Researcher: How does an antibody grip a surface where arginines and acidic side chains sit among exposed aromatic rings and glycines? The target is a TonB-dependent receptor from Rhodanobacteraceae, possibly just one domain of it.

Target: MTNISGKTTNGFTYEGEYELIHADRVRWSATYRRDGIFFGMRHGGINELLGVSPGEVQQVVMDDIEFTWTQAG

Starting Fv: VH: DVHLQESGPGLVKPSQSLSLTCYVTGYSITRDGLFTWIRQFPGNKLEWMGYINFNGFSDYNPSLKNRISITRDTSKNQFFLKLNSVTAEDTASYYCAAQYLEGGKLREYWGQGTTLTVSS VL: QIVLTQSPAIMSASPGEKVTLTCSASSTISTDALYWYQQKPGSSPKLWIYSTSNLASGVPARFSGSGSGTSYSLTISSLEAEDGASYFCHQISSFSFTFGGGTKLEIK

The predicted pose of the binder on its target:
């Protein structure tokens, strides 16, 4: 399990975690805030990480977390 | 108005598989959200079973992982529960639910529930 | 998995009283991930409080939620007859979601 944080293009910060399940599957959860105020929490994952190197997994997960929230918002 | 309704067989024999459908109206299951199966045992204990999210990713309660599957049909706006190898301990009321964010507020809707009895 | 313990299983109180229901977690959970549900007989559970302290739509202002770490509470400032129900805490922290065993609140 790995802790992560970042910012979305629509102005939110997030904090979350992910866990690699087997070599090609990841699950994550994230909490989204703006100006310290809670806005929501999401759960998700990626079923096929084919060809993703260990160094790329975190960025792929962060992209999914951020995309998930910008779709909602 | 958002509405969820469970549909299933009511009675299943031990060792068979349970299959349930959640019919969703008033909200697209691909728009946003977490679409969940929960069951309530005799004696009122609640158990989270698993979810499928709006992207189609599923995750499950570890205690059920080897015999549960949650899938969806986006063209019919439905999601499904399959539970294999049922026993009397799977007798419960089964609920589907949807949780999503709208207007900055969390919304959550549950179906009315459907009772499943596992009996020889 | 994180075990949520609600005690007592049954609680009685009179209209006008302040009532506090508790939920204890076996390990620390995020305040963002602690929810409360109300369930009346014959009905499905309803989201009542989300993320520890946010009231769901339509929930009366006499309800409040608080807590952090392993200790969480739902409080009714002045009990009304319509508040008789079972109340469940629920956590969606990490990847294993769990419910408490519930407290049935009975109106005297």
């Amino acid at each position: 399990m790995t802790n992560i944080s970042g910012k979305t293009t629509n102005g939110f910060t997030y904090e979350g975690e992910y866990e690699l399940i087997h070599a090609d599957r990841v699950r994550w959860s994230a909490t989204y805030r703006r100006d310290g105020i809670f806005f929501g929490m999401r759960h998700g994952g990626i079923n096929e990480l084919l060809g993703v190197s260990p160094g790329e997994v975190q960025q792929v997960v962060m992209d999914d977390i951020e995309f998930t929230w910008t779709q909602a918002g | 108005d958002v509405h969820l309704q469970e549909s299933g067989p009511g009675l299943v024999k031990p060792s068979q598989s349970l299959s349930l459908t959640c019919y969703v109206t008033g909200y697209s299951i691909t728009r946003d959200g977490l679409f969940t199966w929960i069951r309530q045992f005799p004696g009122n204990k609640l158990e989270w079973m698993g979810y499928i999210n709006f992207n189609g990713f599923s995750d499950y309660n570890p205690s059920l992982k080897n015999r549960i599957s949650i899938t969806r049909d986006t063209s019919k706006n439905q999601f499904f529960l399959k539970l294999n190898s049922v026993t009397a301990e799977d007798t419960a009321s089964y609920y589907c639910a949807a949780q999503y964010l709208e207007g900055g507020k969390l919304r959550e809707y549950w179906g009315q529930g459907t009772t499943l009895t596992v009996s020889s | 998995q994180i075990v949520l313990t609600q005690s007592p299983a049954i609680m009685s109180a009179s209209p006008g009283e302040k009532v506090t229901l508790t939920c204890s977690a076996s390990s620390t959970i995020s305040t963002d991930a602690l929810y409360w549900y109300q369930q009346k007989p014959g009905s499905s559970p309803k989201l009542w409080i989300y993320s520890t302290s946010n009231l769901a739509s339509g929930v009366p202002a006499r309800f409040s939620g608080s807590g952090s770490g392993t200790s969480y509470s739902l409080t009714i400032s002045s009990l009304e007859a319509e508040d008789g129900a079972s109340y469940f805490c629920h956590q969606i922290s990490s990847f294993s979601f769990t419910f408490g065993g519930g407290t049935k609140l009975e109106i005297k």

Modeller: It has to match charge and shape across strands and a helix. All structures and outcomes here come from computation, not measurement. Numbering runs sequentially along each chain; antibody residues carry VH or VL, and the rest are the target's.

Researcher: Take F to P at position 57 and L to F at 101 in VH, with D to Q at 32 and F to L at 97 in VL.

Modeller: This design scores far below the start, with no reliable pose. Originally VH F57 lies against R25, R27 and G44 through N47, VH L101 meets W69, VL D32 pairs with R33, and VL F97 touches H43. No single change can be blamed.

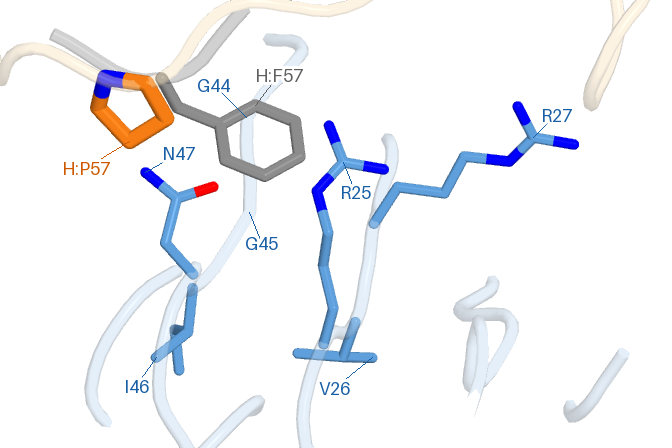
VH F to P at position 57 near R25, R27 and G44 through N47, with the old side chain gray, the new orange and the target blue. Dashes in these pictures mark polar contacts in a single prediction; the description keeps to bonds found in a majority of the models.

Researcher: And F to Y at VH position 57 alone?

Modeller: It is predicted to bind more weakly. Tyrosine hydrogen-bonds to R25 but loses R27, and VH K65 ends up near the like-charged R25. The hydroxyl apparently doesn't repay that disturbance.

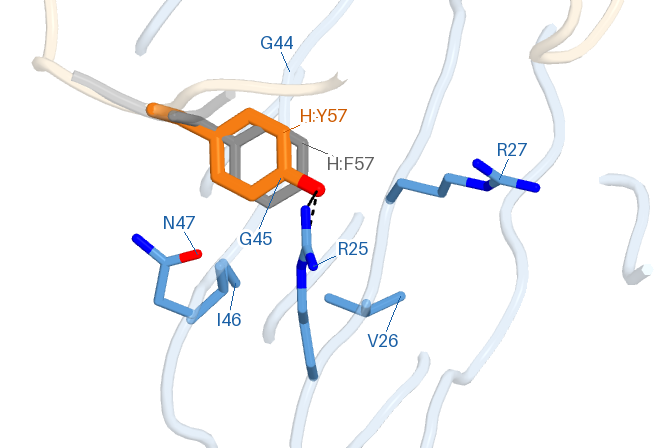
VH F to Y at position 57 beside R25, R27 and G44 through N47.

Researcher: What about Y to H at position 51 and N to R at 55, both in VH?

Modeller: They are predicted to destabilize the complex greatly. VH Y51 normally rests on H43, while VH N55 grazes T68. An added arginine may suit this arginine-rich face poorly, but no trustworthy pose shows the cause.

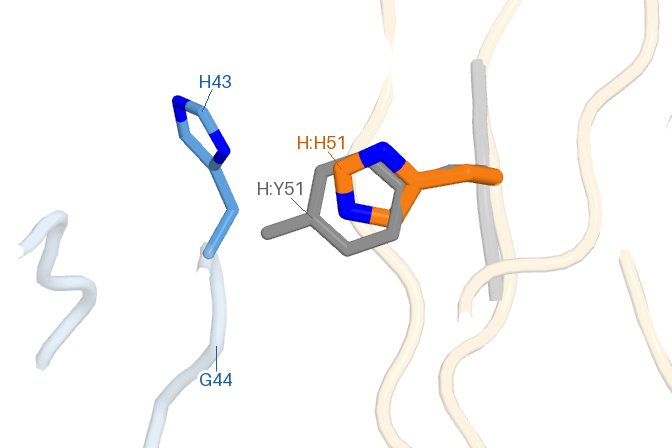
VH Y to H at position 51 beside H43 and G44.

Researcher: Consider D to I at position 32, Y to L at 51 and F to M at 57 in VH, plus D to T at VL 32.

Modeller: That scores far below the start, and its placement is uncertain. It removes the aspartates pairing with R42 and R33, along with rings lying on the strands, so several losses may add up.

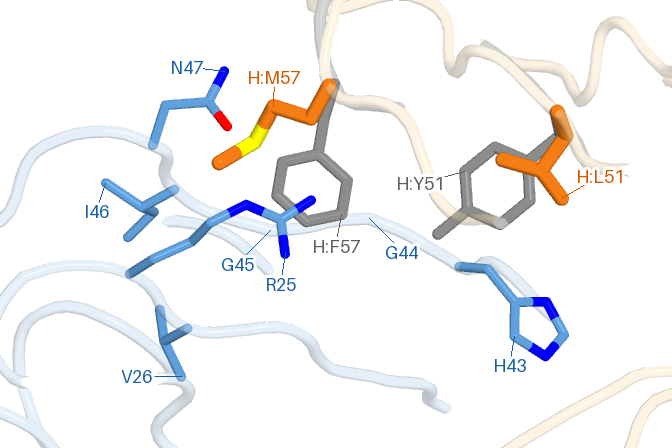
VH Y to L at position 51 and F to M at 57 near R25 and H43 through N47.

Researcher: How about F to H at position 54 and D to S at 59 in VH?

Modeller: Predicted binding is weaker. Histidine still packs on T68, but serine cannot keep the VH D59 salt bridge to R27, a plausible cost. VL S94 also loses its hydrogen bond to E17.

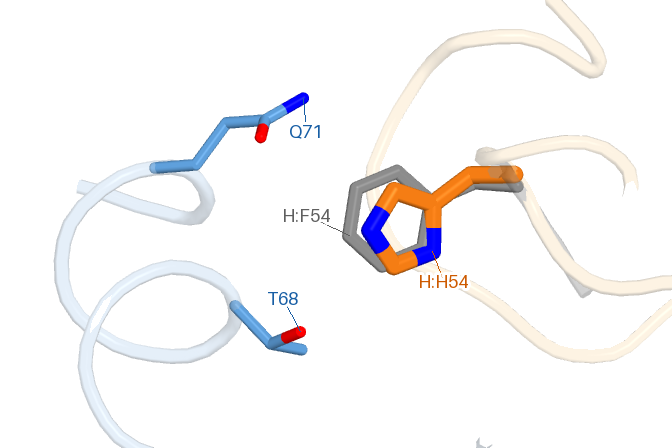
VH F to H at position 54 beside T68 and Q71.

Researcher: Suppose D to F at VH position 59 joins VL changes of I to V at 92, S to D at 94 and F to M at 97.

Modeller: The design scores far below the start and finds no dependable pose. It gives up the R27 salt bridge, alters side chains resting on H43, and puts an acid where serine bonded to E17, possibly causing repulsion.

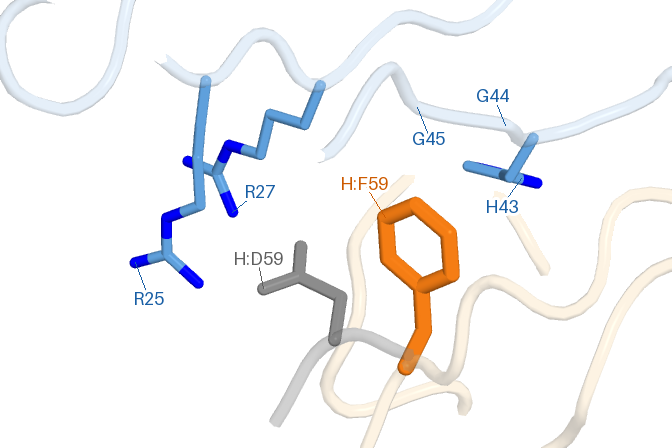
VH D to F at position 59 near R25, R27 and H43.

Researcher: What of F to L at VH position 57 with F to N at VL 95?

Modeller: It is predicted to bind more weakly, in a different pose. VH L57 now meets R42 and W69, while VL N95 makes no lasting contact where phenylalanine covered E17 through E19, R27 and W28. Those rings may help fix the orientation.

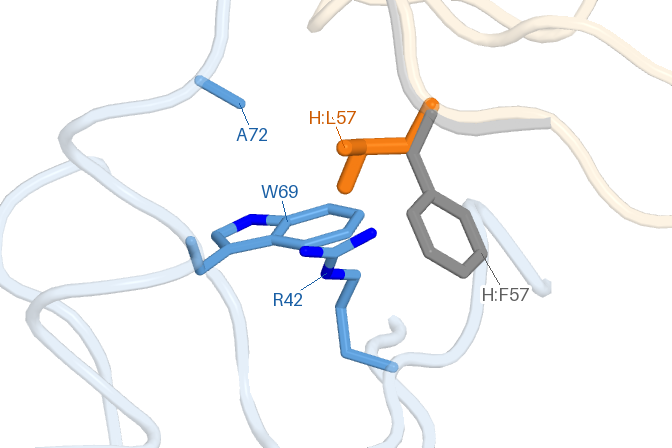
VH F to L at position 57 with R42, W69 and A72.

Researcher: And L to E at VH position 34?

Modeller: This is predicted to stabilize the complex and becomes the running best. Leucine only brushes H43, whereas glutamate packs against R42 and H43 and hydrogen-bonds to the histidine's backbone and side chain. A carboxylate seems to satisfy polar groups that leucine cannot.

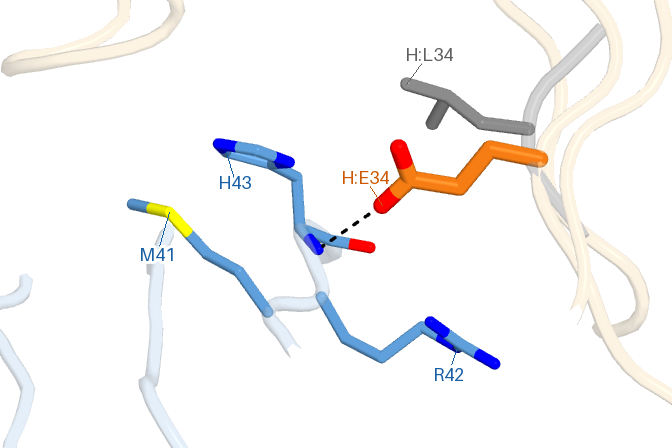
VH L to E at position 34 beside M41, R42 and H43.

Researcher: On that background, Y to L at position 51 and F to Y at 54 in VH?

Modeller: The pair scores below the running best. VH Y54 gains a hydrogen bond to D64, but leucine gives up the VH Y51 bond to the G44 backbone and most of its H43 packing. VH E34 also loses its bond to the H43 side chain, suggesting these neighbours work together.

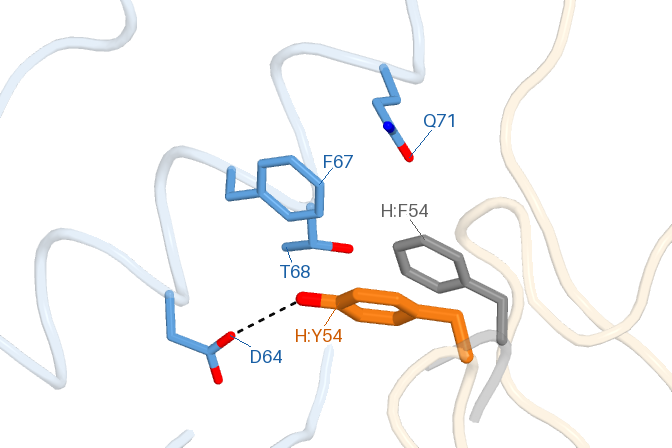
VH F to Y at position 54 near D64, F67, T68 and Q71.

Researcher: What does D to K at VL position 32 do?

Modeller: It is predicted to destabilize the complex. Lysine keeps F38 but loses T31 and the R33 salt bridge, and VL Y50 slips off F38. Reversing the charge beside an arginine probably explains this.

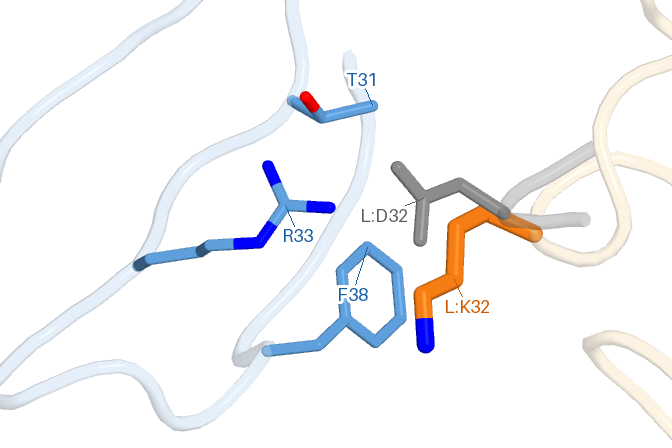
VL D to K at position 32 beside T31, R33 and F38.

Researcher: And F to T at VH position 57 with A to F at VL 33?

Modeller: That scores far below the running best, without a credible pose. Threonine may be too small to cover G44 through N47, and phenylalanine too large where alanine meets M41.

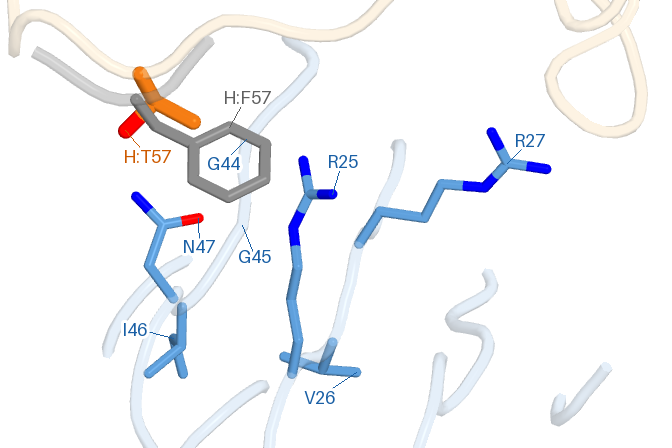
VH F to T at position 57 near R25, R27 and G44 through N47.

Researcher: What about I to T at position 92 and S to P at 96 in VL?

Modeller: It scores about level, so the running best stays. Threonine loses M41 but keeps the packing and backbone hydrogen bond with H43. Neither residue at VL 96 steadily touches the target.

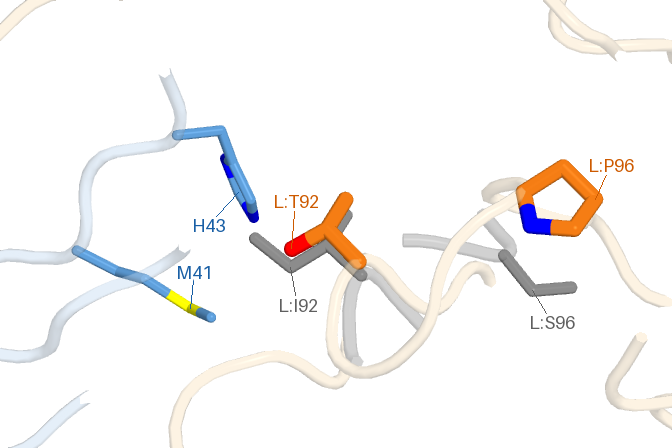
VL I to T at position 92 and S to P at 96, with M41 and H43.

Researcher: Take Q to D at VH position 99 with I to Y at VL 92.

Modeller: This is predicted to bind more tightly, and both changes join the running best. VH D99 forms a salt bridge with R42 where glutamine had no stable contact. VL Y92 stays on H43 but loses that backbone bond and the M41 packing. The new charge pair is a plausible reason, though neither change appears alone.

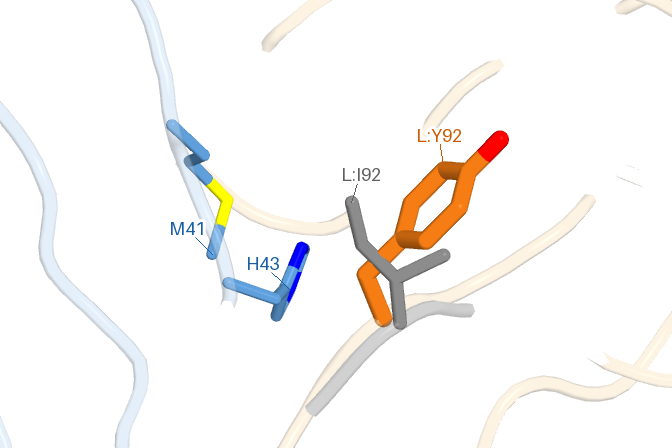
VL I to Y at position 92 beside M41 and H43.

Researcher: How do D to E at position 32 and F to Y at 95 in VL fare?

Modeller: They score below the running best. Glutamate keeps the R33 salt bridge, and tyrosine retains the ring's packing while adding hydrogen bonds to the backbone of E17, R27 and S29. The contacts don't explain the decline.

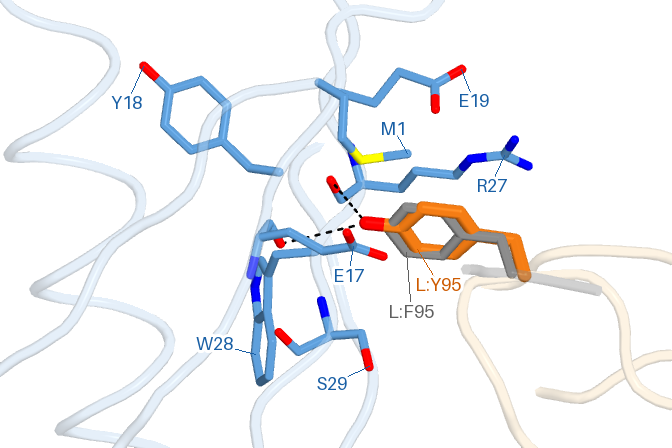
VL F to Y at position 95 near M1, E17 and R27 through S29.

Researcher: Consider N to Y at position 55, S to T at 58 and Y to F at 100 in VH, with S to K at VL 93.

Modeller: Together they are predicted to stabilize the complex, and all carry forward. Asparagine only skims the helix, but VH Y55 hydrogen-bonds to D64 and the G45 backbone, linking helix and strand. VH T58 keeps the backbone bond to R25, VH F100 still just grazes R42, and VL K93 has no lasting contact. Elsewhere VH L106 reaches W69 and VL Y92 bonds to E17. The credit belongs to the set.

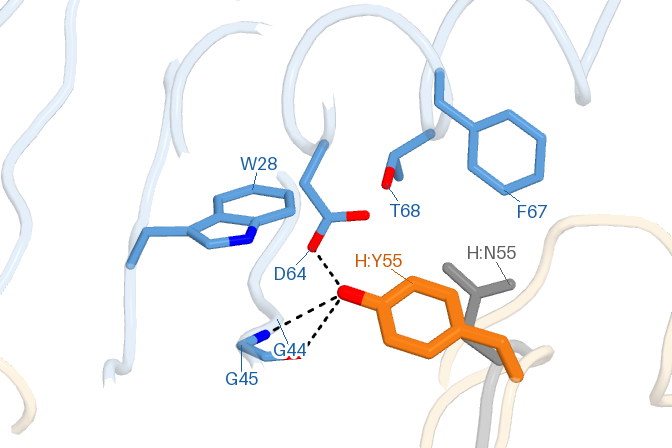
VH N to Y at position 55 near G45, D64, F67 and T68.

Researcher: And G to D at VH position 33?

Modeller: Predicted binding is weaker. Like glycine, aspartate hardly reaches R42. VH R31 gains helix contacts, but VH F54 leaves F67 and T68, and VH Y55 loses its G45 bond. A side chain here may shift the loops.

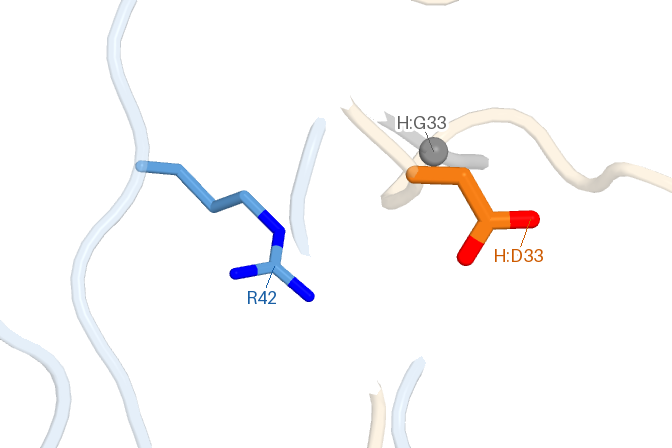
VH G to D at position 33 near R42.

Researcher: What about Y to N at VH position 55, with VL changes of Y to V at 35, S to D at 94 and F to D at 95?

Modeller: It scores below the running best. VH N55 loses the bonds to G45 and D64, while VL V35 and VL D94 lose faint contacts. VL D95 pairs with R27 but sacrifices the ring's packing and sits near the like-charged E19. Salt bridges there and from VL K93 to E17 apparently don't compensate.

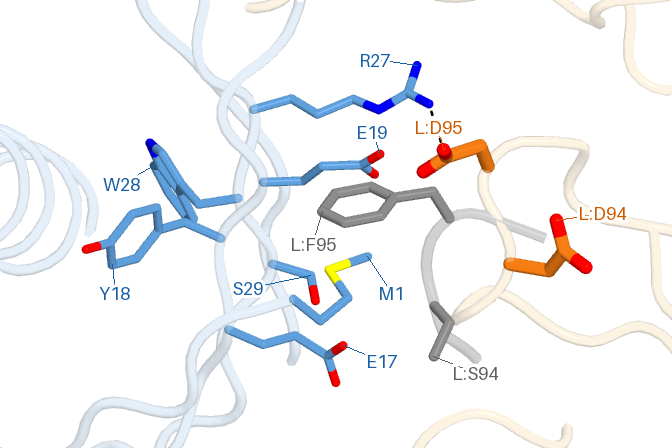
VL S to D at position 94 and F to D at 95, with E17, E19, R27 and W28.

Researcher: Which design is best overall?

Modeller: The one carrying VH E34, Y55, T58, D99 and F100 with VL Y92 and K93. It scores far above the start, with a confidently predicted interface.

Sequence: VH: DVHLQESGPGLVKPSQSLSLTCYVTGYSITRDGEFTWIRQFPGNKLEWMGYINFYGFTDYNPSLKNRISITRDTSKNQFFLKLNSVTAEDTASYYCAADFLEGGKLREYWGQGTTLTVSS VL: QIVLTQSPAIMSASPGEKVTLTCSASSTISTDALYWYQQKPGSSPKLWIYSTSNLASGVPARFSGSGSGTSYSLTISSLEAEDGASYFCHQYKSFSFTFGGGTKLEIK

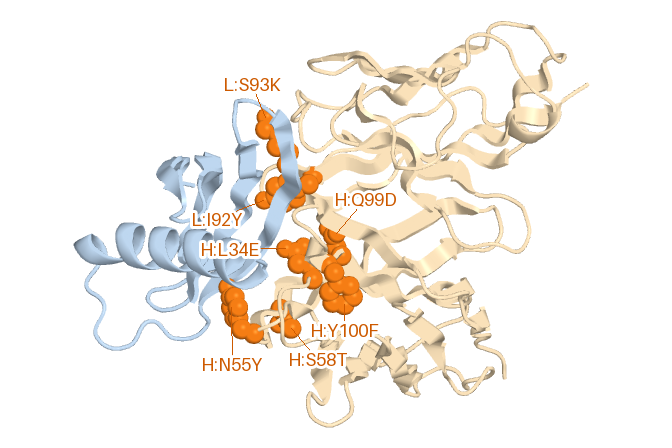
The final complex, with the target pale blue, the binder pale orange and changed side chains as orange spheres.

Researcher: What does this target want from a binder?

Modeller: The predictions favor well-placed acids: VH D32 and VH D99 at R42, VH E34 at H43, VH D59 at R25 and R27, and VL D32 at R33. They also favor rings lying across the strands, at VH F57, VH Y51, VL Y92 and VL F95, with VH F54, VH Y55 and the leucines at VH 101 and 106 holding the helix.

They argue against replacing VH F57, even with tyrosine, putting a positive charge at VL 32, or adding an acid at VH 33 that pairs with nothing. Evidence for most other positions comes from grouped changes, and extra hydrogen bonds alone do not guarantee tighter predicted binding.